Shaping a minibinder for a Deinococcus Gp138 domain protein

The target is the phage protein Gp138 N-terminal domain-containing protein from Deinococcus.

Target sequence: MITTAQLQSLTRPQLKRVFEALGNDLLIVRPTTTVNADGFDSPGVEVSAIVRGLLLPISTDRRVKLAATGGQLAIPAFEALLPHDAPVTEPGFVIRLAGVNYYPTADAIDEGSQGVLLVVPLAAPGNRG

Starting binder: SDEEVEELYRALGPEMAQGLLRIDGAAIRAERELRAIDPNDPERRRVIDEELDEVLAGYRTAREVVERQ

Computed backbone of the complex, before any changes:
Amino acid sequence: MITTAQLQSLTRPQLKRVFEALGNDLLIVRPTTTVNADGFDSPGVEVSAIVRGLLLPISTDRRVKLAATGGQLAIPAFEALLPHDAPVTEPGFVIRLAGVNYYPTADAIDEGSQGVLLVVPLAAPGNRG
Amino acid sequence: SDEEVEELYRALGPEMAQGLLRIDGAAIRAERELRAIDPNDPERRRVIDEELDEVLAGYRTAREVVERQ
């Protein structure tokens, strides 16, 4: 009947339209390193991609469950819902919206394991741990 | 086209078609409603939350059809 690949081909364009209608332009920001004039590494950042997606608070019920069991340094308070091809599978990025930095608390999740929707759990702004 | 879409949905079966139509319907309503709402109006968040719920429900329905096969 319907394969995973067919599901992807049907839903990926639909979700793209959803993100266009409901979402925001989210900046994927990654650290860079350059060598300064003194020969030392000079840390910096650069915008590696702009992704149309949704950045929303996690529900109160989910936050309570995660707070009871979750990471001791950073408890997720927000989630980014992103298209399947967002460049967020490699860790080490920050999501920026309207000048505010949101730090991932875990690796991106393939929601439903169908290669259609990515979810990134995020810490509250200004609370890295 | 309408004919191509109708033929596709017939081939998909009613449950899959329902799931995909929920996603499309949510996107269409969201685009129409959000265009009419002041960008700073808190009503935008309510519309986003409601239509996102429809999208995720539609996706879950479609996913579950695939998982049962």

All structures and binding effects here are computed, not measured.

Step 1 makes two swaps in the binder's third helix, L52F and Y59F. L52 rests against target L54 and L81, while Y59 touches target E111 and V116 and hydrogen-bonds to the E111 backbone. The binder with both swaps is predicted to bind far less avidly than the starting design, which remains our baseline, the best design so far. No reliable bound structure emerges. Losing the tyrosine hydroxyl or crowding position 52 with a rigid ring could each be responsible.

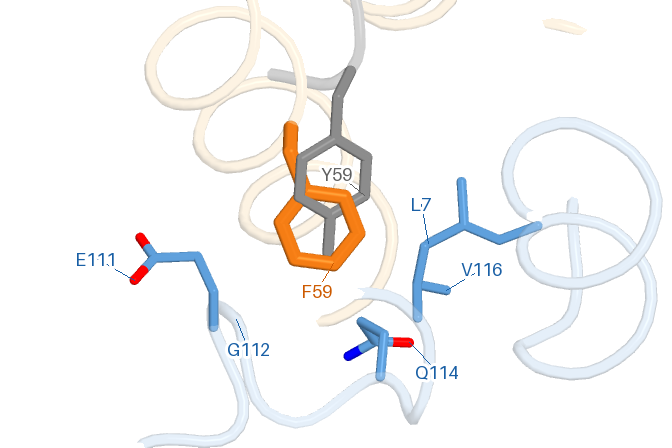
Y59F is shown near target E111 and V116, with the old side chain gray, the new one orange and target residues blue. Each close-up shows one of several predicted models, with close polar atoms joined by dashes; only those that persist from model to model count as bonds in the text.

Step 2 combines A30H in helix 2 with D49T in helix 3. A30 sits against target L22, and D49 only grazes target L56. This variant is computed to be much the weaker binder and is set aside. Its placement on the target is uncertain. Histidine may be too large or polar beside L22, but we cannot separate its effect from that of D49T.

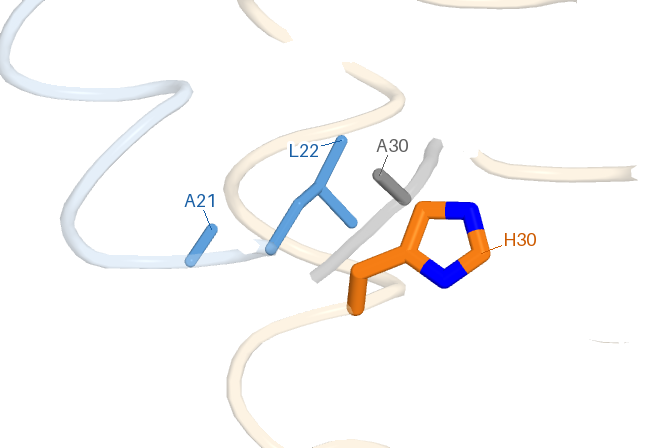
A30H is shown beside target A21 and L22.

Step 3 pairs A27H in helix 2 with L52M. A27 touches target V18, and L52 touches target L54 and L81. This form is predicted to grip the target more tightly, and it becomes the baseline. H27 reaches target R17 as well as V18, and M52 lies across target V18, L22, L54 and L56, although binder L34 and E51 let go of L22. Flexible methionine plausibly fits this hydrophobic patch well, and histidine covers more surface than alanine. Either could supply the gain.

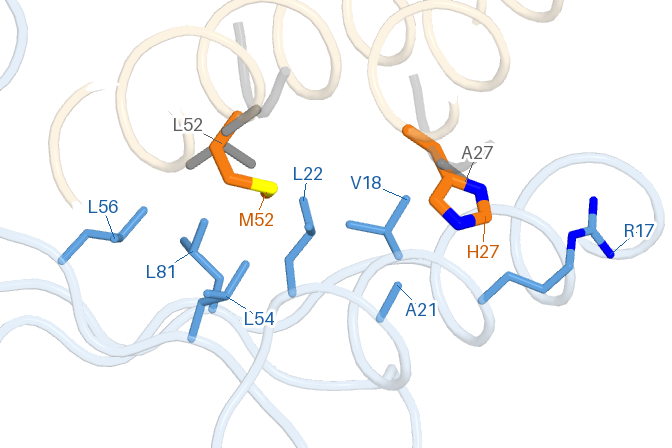
L52M and A27H are shown among target R17, V18, L22, L54 and L56.

Step 4 tries L20F in helix 2 together with Y59F. L20 contacts target L10 and Q14, with a backbone hydrogen bond to Q14. Y59 bonds to the backbone of target E111 and lies against E111, V116 and L117. With these swaps, the modelled binder appears to bind far less tightly, so neither is kept. The complex cannot be modelled with confidence. Both variants containing Y59F have now fared badly, which suggests that the hydroxyl matters, though neither tests it alone.

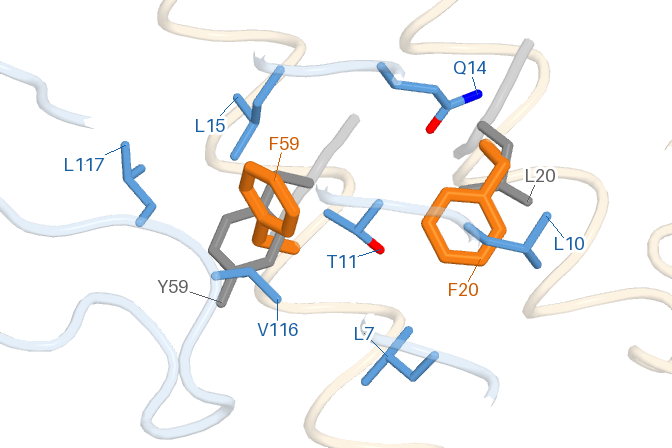
Y59F and L20F are shown with target L10, Q14, V116 and L117.

Step 5 makes L56F and V66T in helix 3, where L56 meets target L81 and V66 meets target I2 and L7. The pair is predicted to strongly disfavor complex formation and is dropped. F56 still meets L81, while T66 keeps L7 but loses I2. Threonine resembles valine in shape but puts a hydroxyl into a greasy contact, which may be costly. The larger ring at 56 may contribute too.

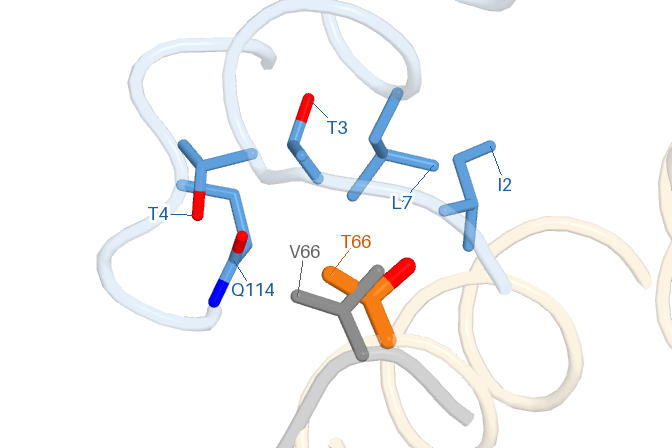
V66T is shown near target I2 and L7.

Step 6 is the single swap L20E, at the leucine that touches target L10 and Q14. It is expected to leave the binder holding on far less tightly, and the baseline stands. E20 forms a salt bridge with target R17, and the binder shifts. New contacts appear with target N24, L56 and F78, but binder M16 loses target I2 and L7, and binder I23 loses target Q14. The leucine probably helps seat helix 2, a job that the new charge pair does not replace.

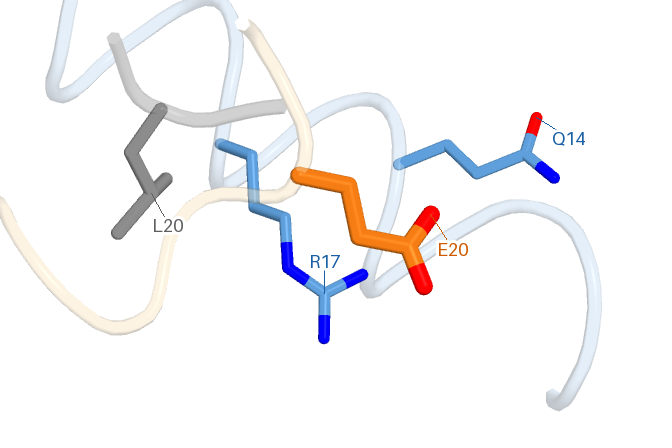
L20E is shown with target Q14 and R17, the old binder laid onto the new pose.

Step 7 makes E64R, at a helix 3 position with no steady target contact. The binder with this swap is predicted to bind more avidly and becomes the baseline. R64 makes no lasting contact either, but binder R60, one turn away, gains a salt bridge with target E111. Perhaps E64 had been holding R60 back, and reversing the charge frees it to face the target.

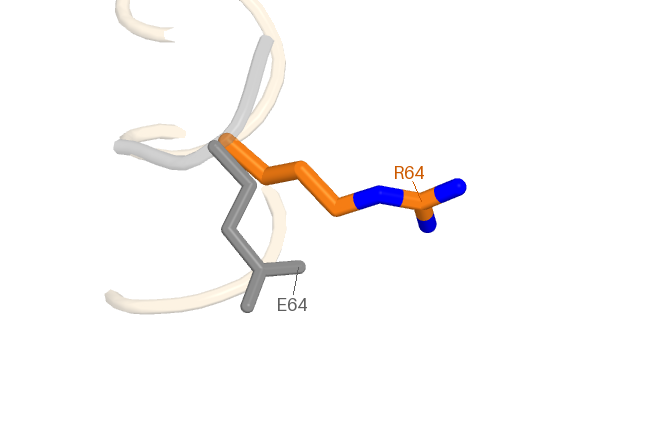
E64R is shown with no target residue close enough to draw.

Step 8 makes E67G near the end of helix 3, where the glutamate just brushes target G112 and Q114. The variant is computed to be a far weaker binder and is discarded. G67 forms a backbone-to-backbone hydrogen bond with target I2, while binder Q69 loses its own bond to that residue. Glycine may loosen the end of the helix, costing more than the new bond returns.

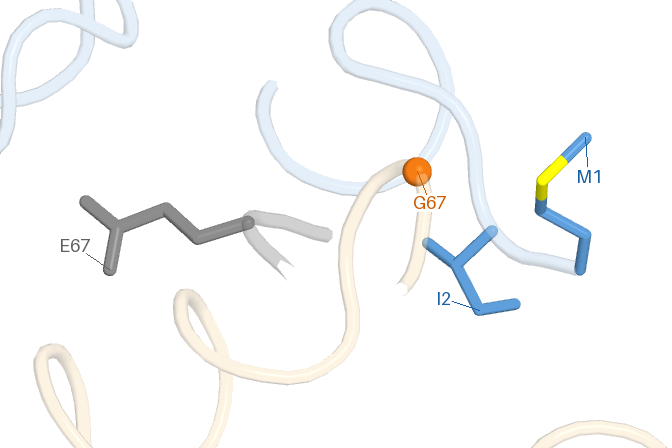
E67G is shown with target M1 and I2, the old binder laid onto the new pose.

Step 9 combines V47I and D53T, at two helix 3 positions that make no consistent contact with the target. This form is predicted to grip much less tightly and is not carried forward. Neither new residue engages the target, and binder Q69 even gains packing with target I2, so the contacts do not explain the result.

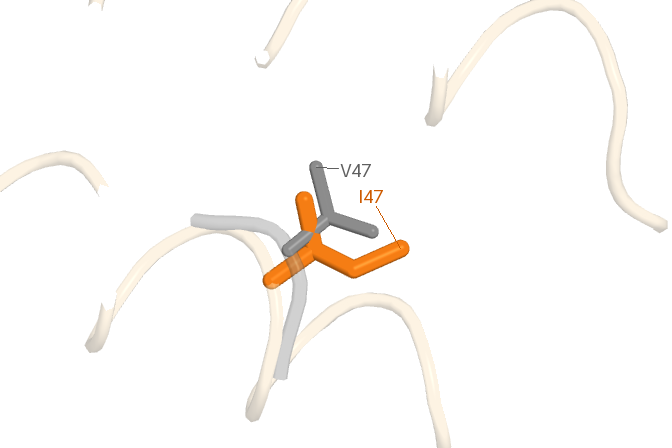
V47I is shown with no target residue within drawing distance.

Step 10 makes D24A in helix 2. D24 lies against target Q14, hydrogen-bonds to it and forms a salt bridge with target R17. With alanine, the modelled binder appears to bind far less tightly, so D24 stays. A24 hardly reaches Q14, and binder M52 loses target V18. Added packing elsewhere, on target I2 and L10, apparently cannot make up for the carboxylate's polar interactions.

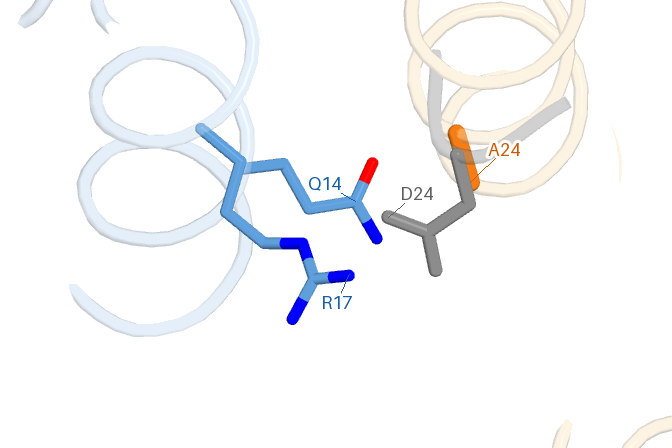
D24A is shown with target Q14 and R17.

Step 11 pairs D49A with R63L in helix 3. D49 skims target L56, while R63 lies on target G112 and Q114 and forms a salt bridge with E111. The pair is predicted to leave complex formation about unchanged, and the baseline is retained. A49 still skims L56, and L63 touches all three of the arginine's partners. Binder L12 and Q69 gain packing with target I2, while binder V66 loses target T3 and L7. The salt bridge at 63 therefore seems dispensable, though gains and losses may be cancelling.

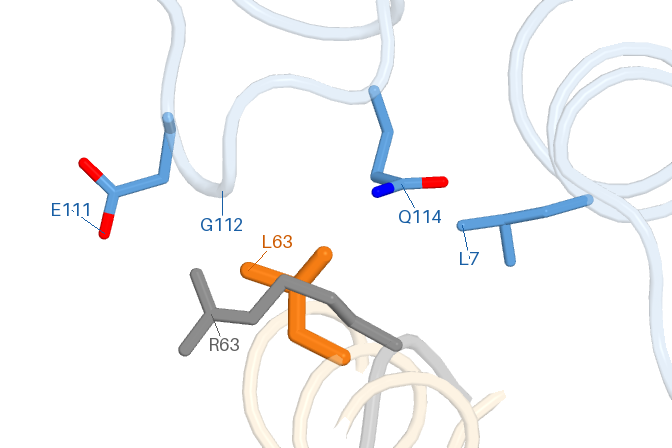
R63L is shown with target E111, G112 and Q114.

Step 12 makes L12V in helix 1 along with L20Y. Both leucines touch target L10, and L20 also engages target Q14. The swaps are expected to leave the binder attached far less tightly, and the variant is dropped. There is no dependable bound model to inspect. As in step 4, an aromatic ring may fit poorly at 20, but a second swap again clouds the inference.

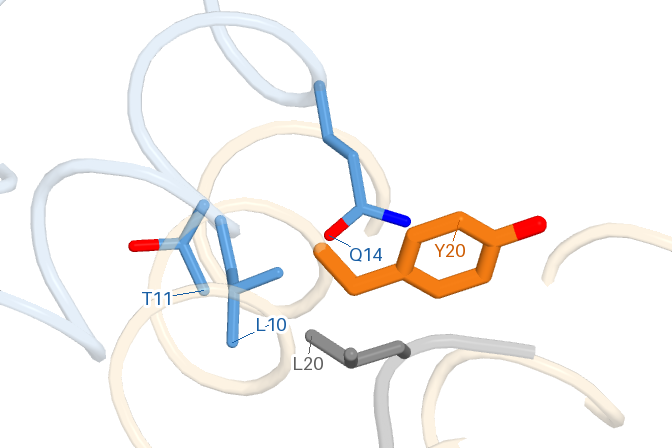
L20Y is shown with target L10, T11 and Q14, the variant laid onto the earlier design's pose.

Step 13 makes H27N, where the histidine rests on target R17 and V18. The binder with asparagine is predicted to bind about as avidly as the baseline, which keeps H27. N27 holds both contacts, with small packing changes elsewhere. The ring seems unnecessary, since a smaller polar side chain covers the same spot.

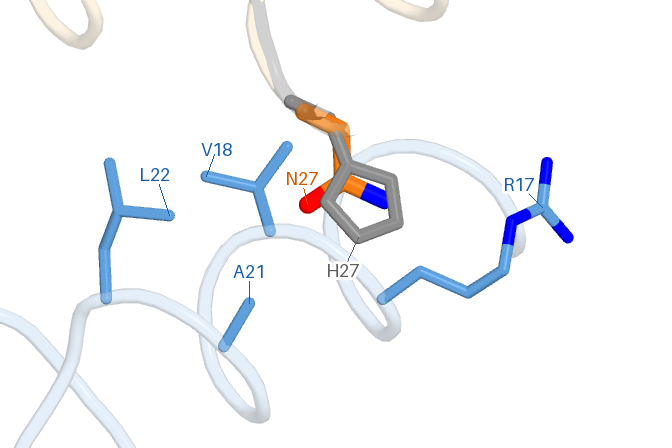
H27N is shown with target R17, V18, A21 and L22.

Step 14 combines D24N with Q69L at the binder's C terminus. D24 engages target Q14 and R17, while Q69 touches target M1 and hydrogen-bonds to the backbone of target I2. The variant is computed to be by far the weaker binder and is rejected. No trustworthy arrangement of the complex is found. One swap removes a charge and the other a hydrogen-bonding amide, and either loss could matter.

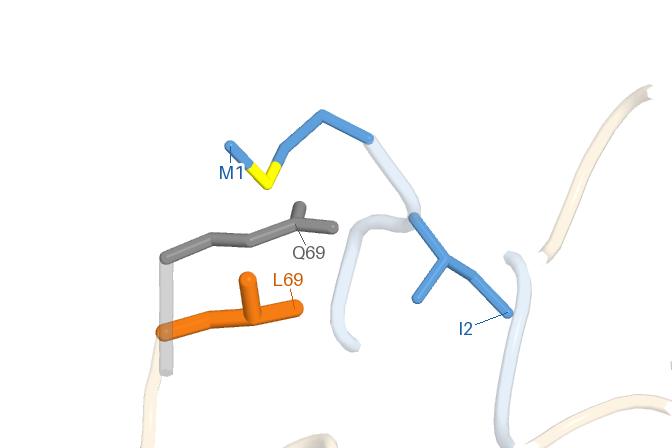
Q69L is shown with target M1 and I2.

Step 15 makes L12V and R63V. L12 touches target L10, and R63 meets target G112 and Q114 and pairs with E111. This form is predicted to grip more tightly and becomes the baseline. V12 now touches target I2, and V63 keeps G112 and Q114 without the salt bridge. Compact nonpolar side chains may let these surfaces settle together, although neither swap earns the credit alone. That L12V is tolerated here also points toward L20Y as the trouble in step 12.

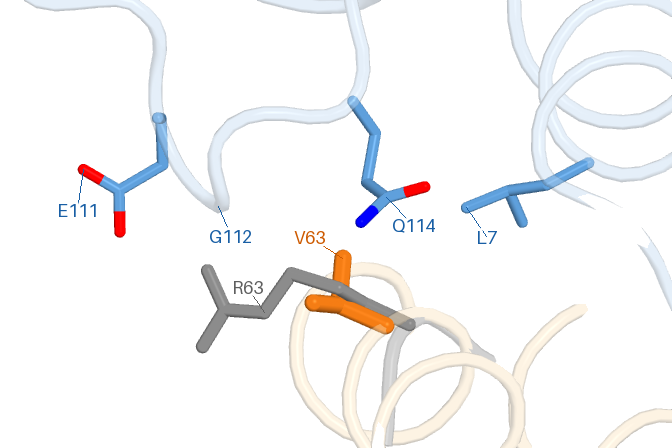
R63V is shown with target E111, G112 and Q114.

Step 16 tries L20S and Q69V. L20 lies against target L10 and Q14, and Q69 touches target M1 and bonds to the I2 backbone. The pair is predicted to strongly disfavor complex formation, so the baseline holds. S20 keeps L10 and adds a hydrogen bond to Q14, while V69 keeps M1 but loses the bond to I2. That lost bond, or the smaller hydrophobic surface at 20, may outweigh what serine adds.

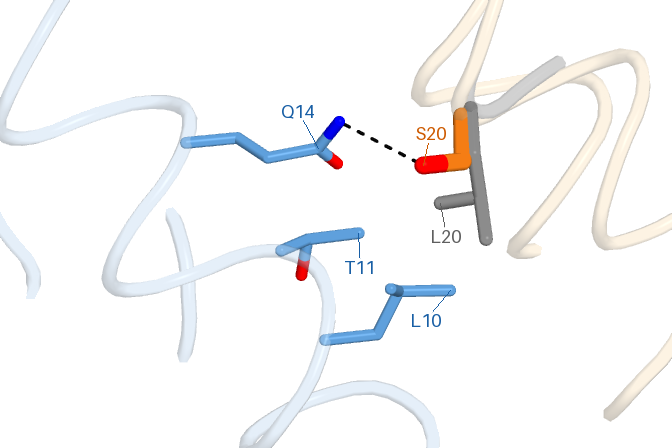
L20S is shown with target L10, T11 and Q14.

The best design overall comes from step 15 and carries L12V, A27H, L52M, R63V and E64R. It is predicted to bind far better than the starting binder, with a confidently modelled interface.

Final binder: SDEEVEELYRAVGPEMAQGLLRIDGAHIRAERELRAIDPNDPERRRVIDEEMDEVLAGYRTAVRVVERQ

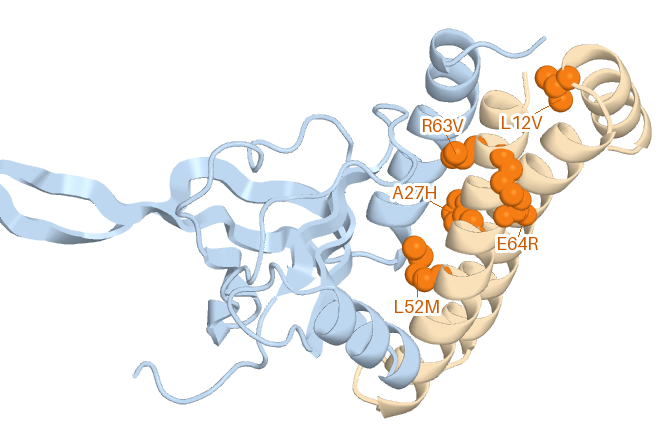
The whole final complex is shown with the target pale blue, the binder pale orange and side chains that differ from the start as orange spheres.

The predictions favor a binder that lays a largely hydrophobic face of helices 2 and 3 on this target. Binder V12, M16 and V66 cover the patch at target I2 and L7, while binder M52, V55 and L56 cover target V18, L54, L56 and L81. At binder position 20 they favor leucine, since every variant with an aromatic, acidic or small polar residue there fares much worse. Position 27 accepts histidine or asparagine, and position 63 accepts an aliphatic side chain, with valine in the best design.

Around this face, the favored polar links run from binder D24 to target Q14, from binder Y59 and Q69 to the backbones of target E111 and I2, and from binder R60 to target E111, apparently helped by arginine at 64. The clearest things to avoid in the binder are glutamate at 20, alanine at 24 and glycine at 67. On the less direct evidence of paired swaps, the predictions also favor keeping the hydroxyl at 59, the amide at 69, a small residue at 30 and nonpolar valine at 66, and avoiding phenylalanine at 52 and 56.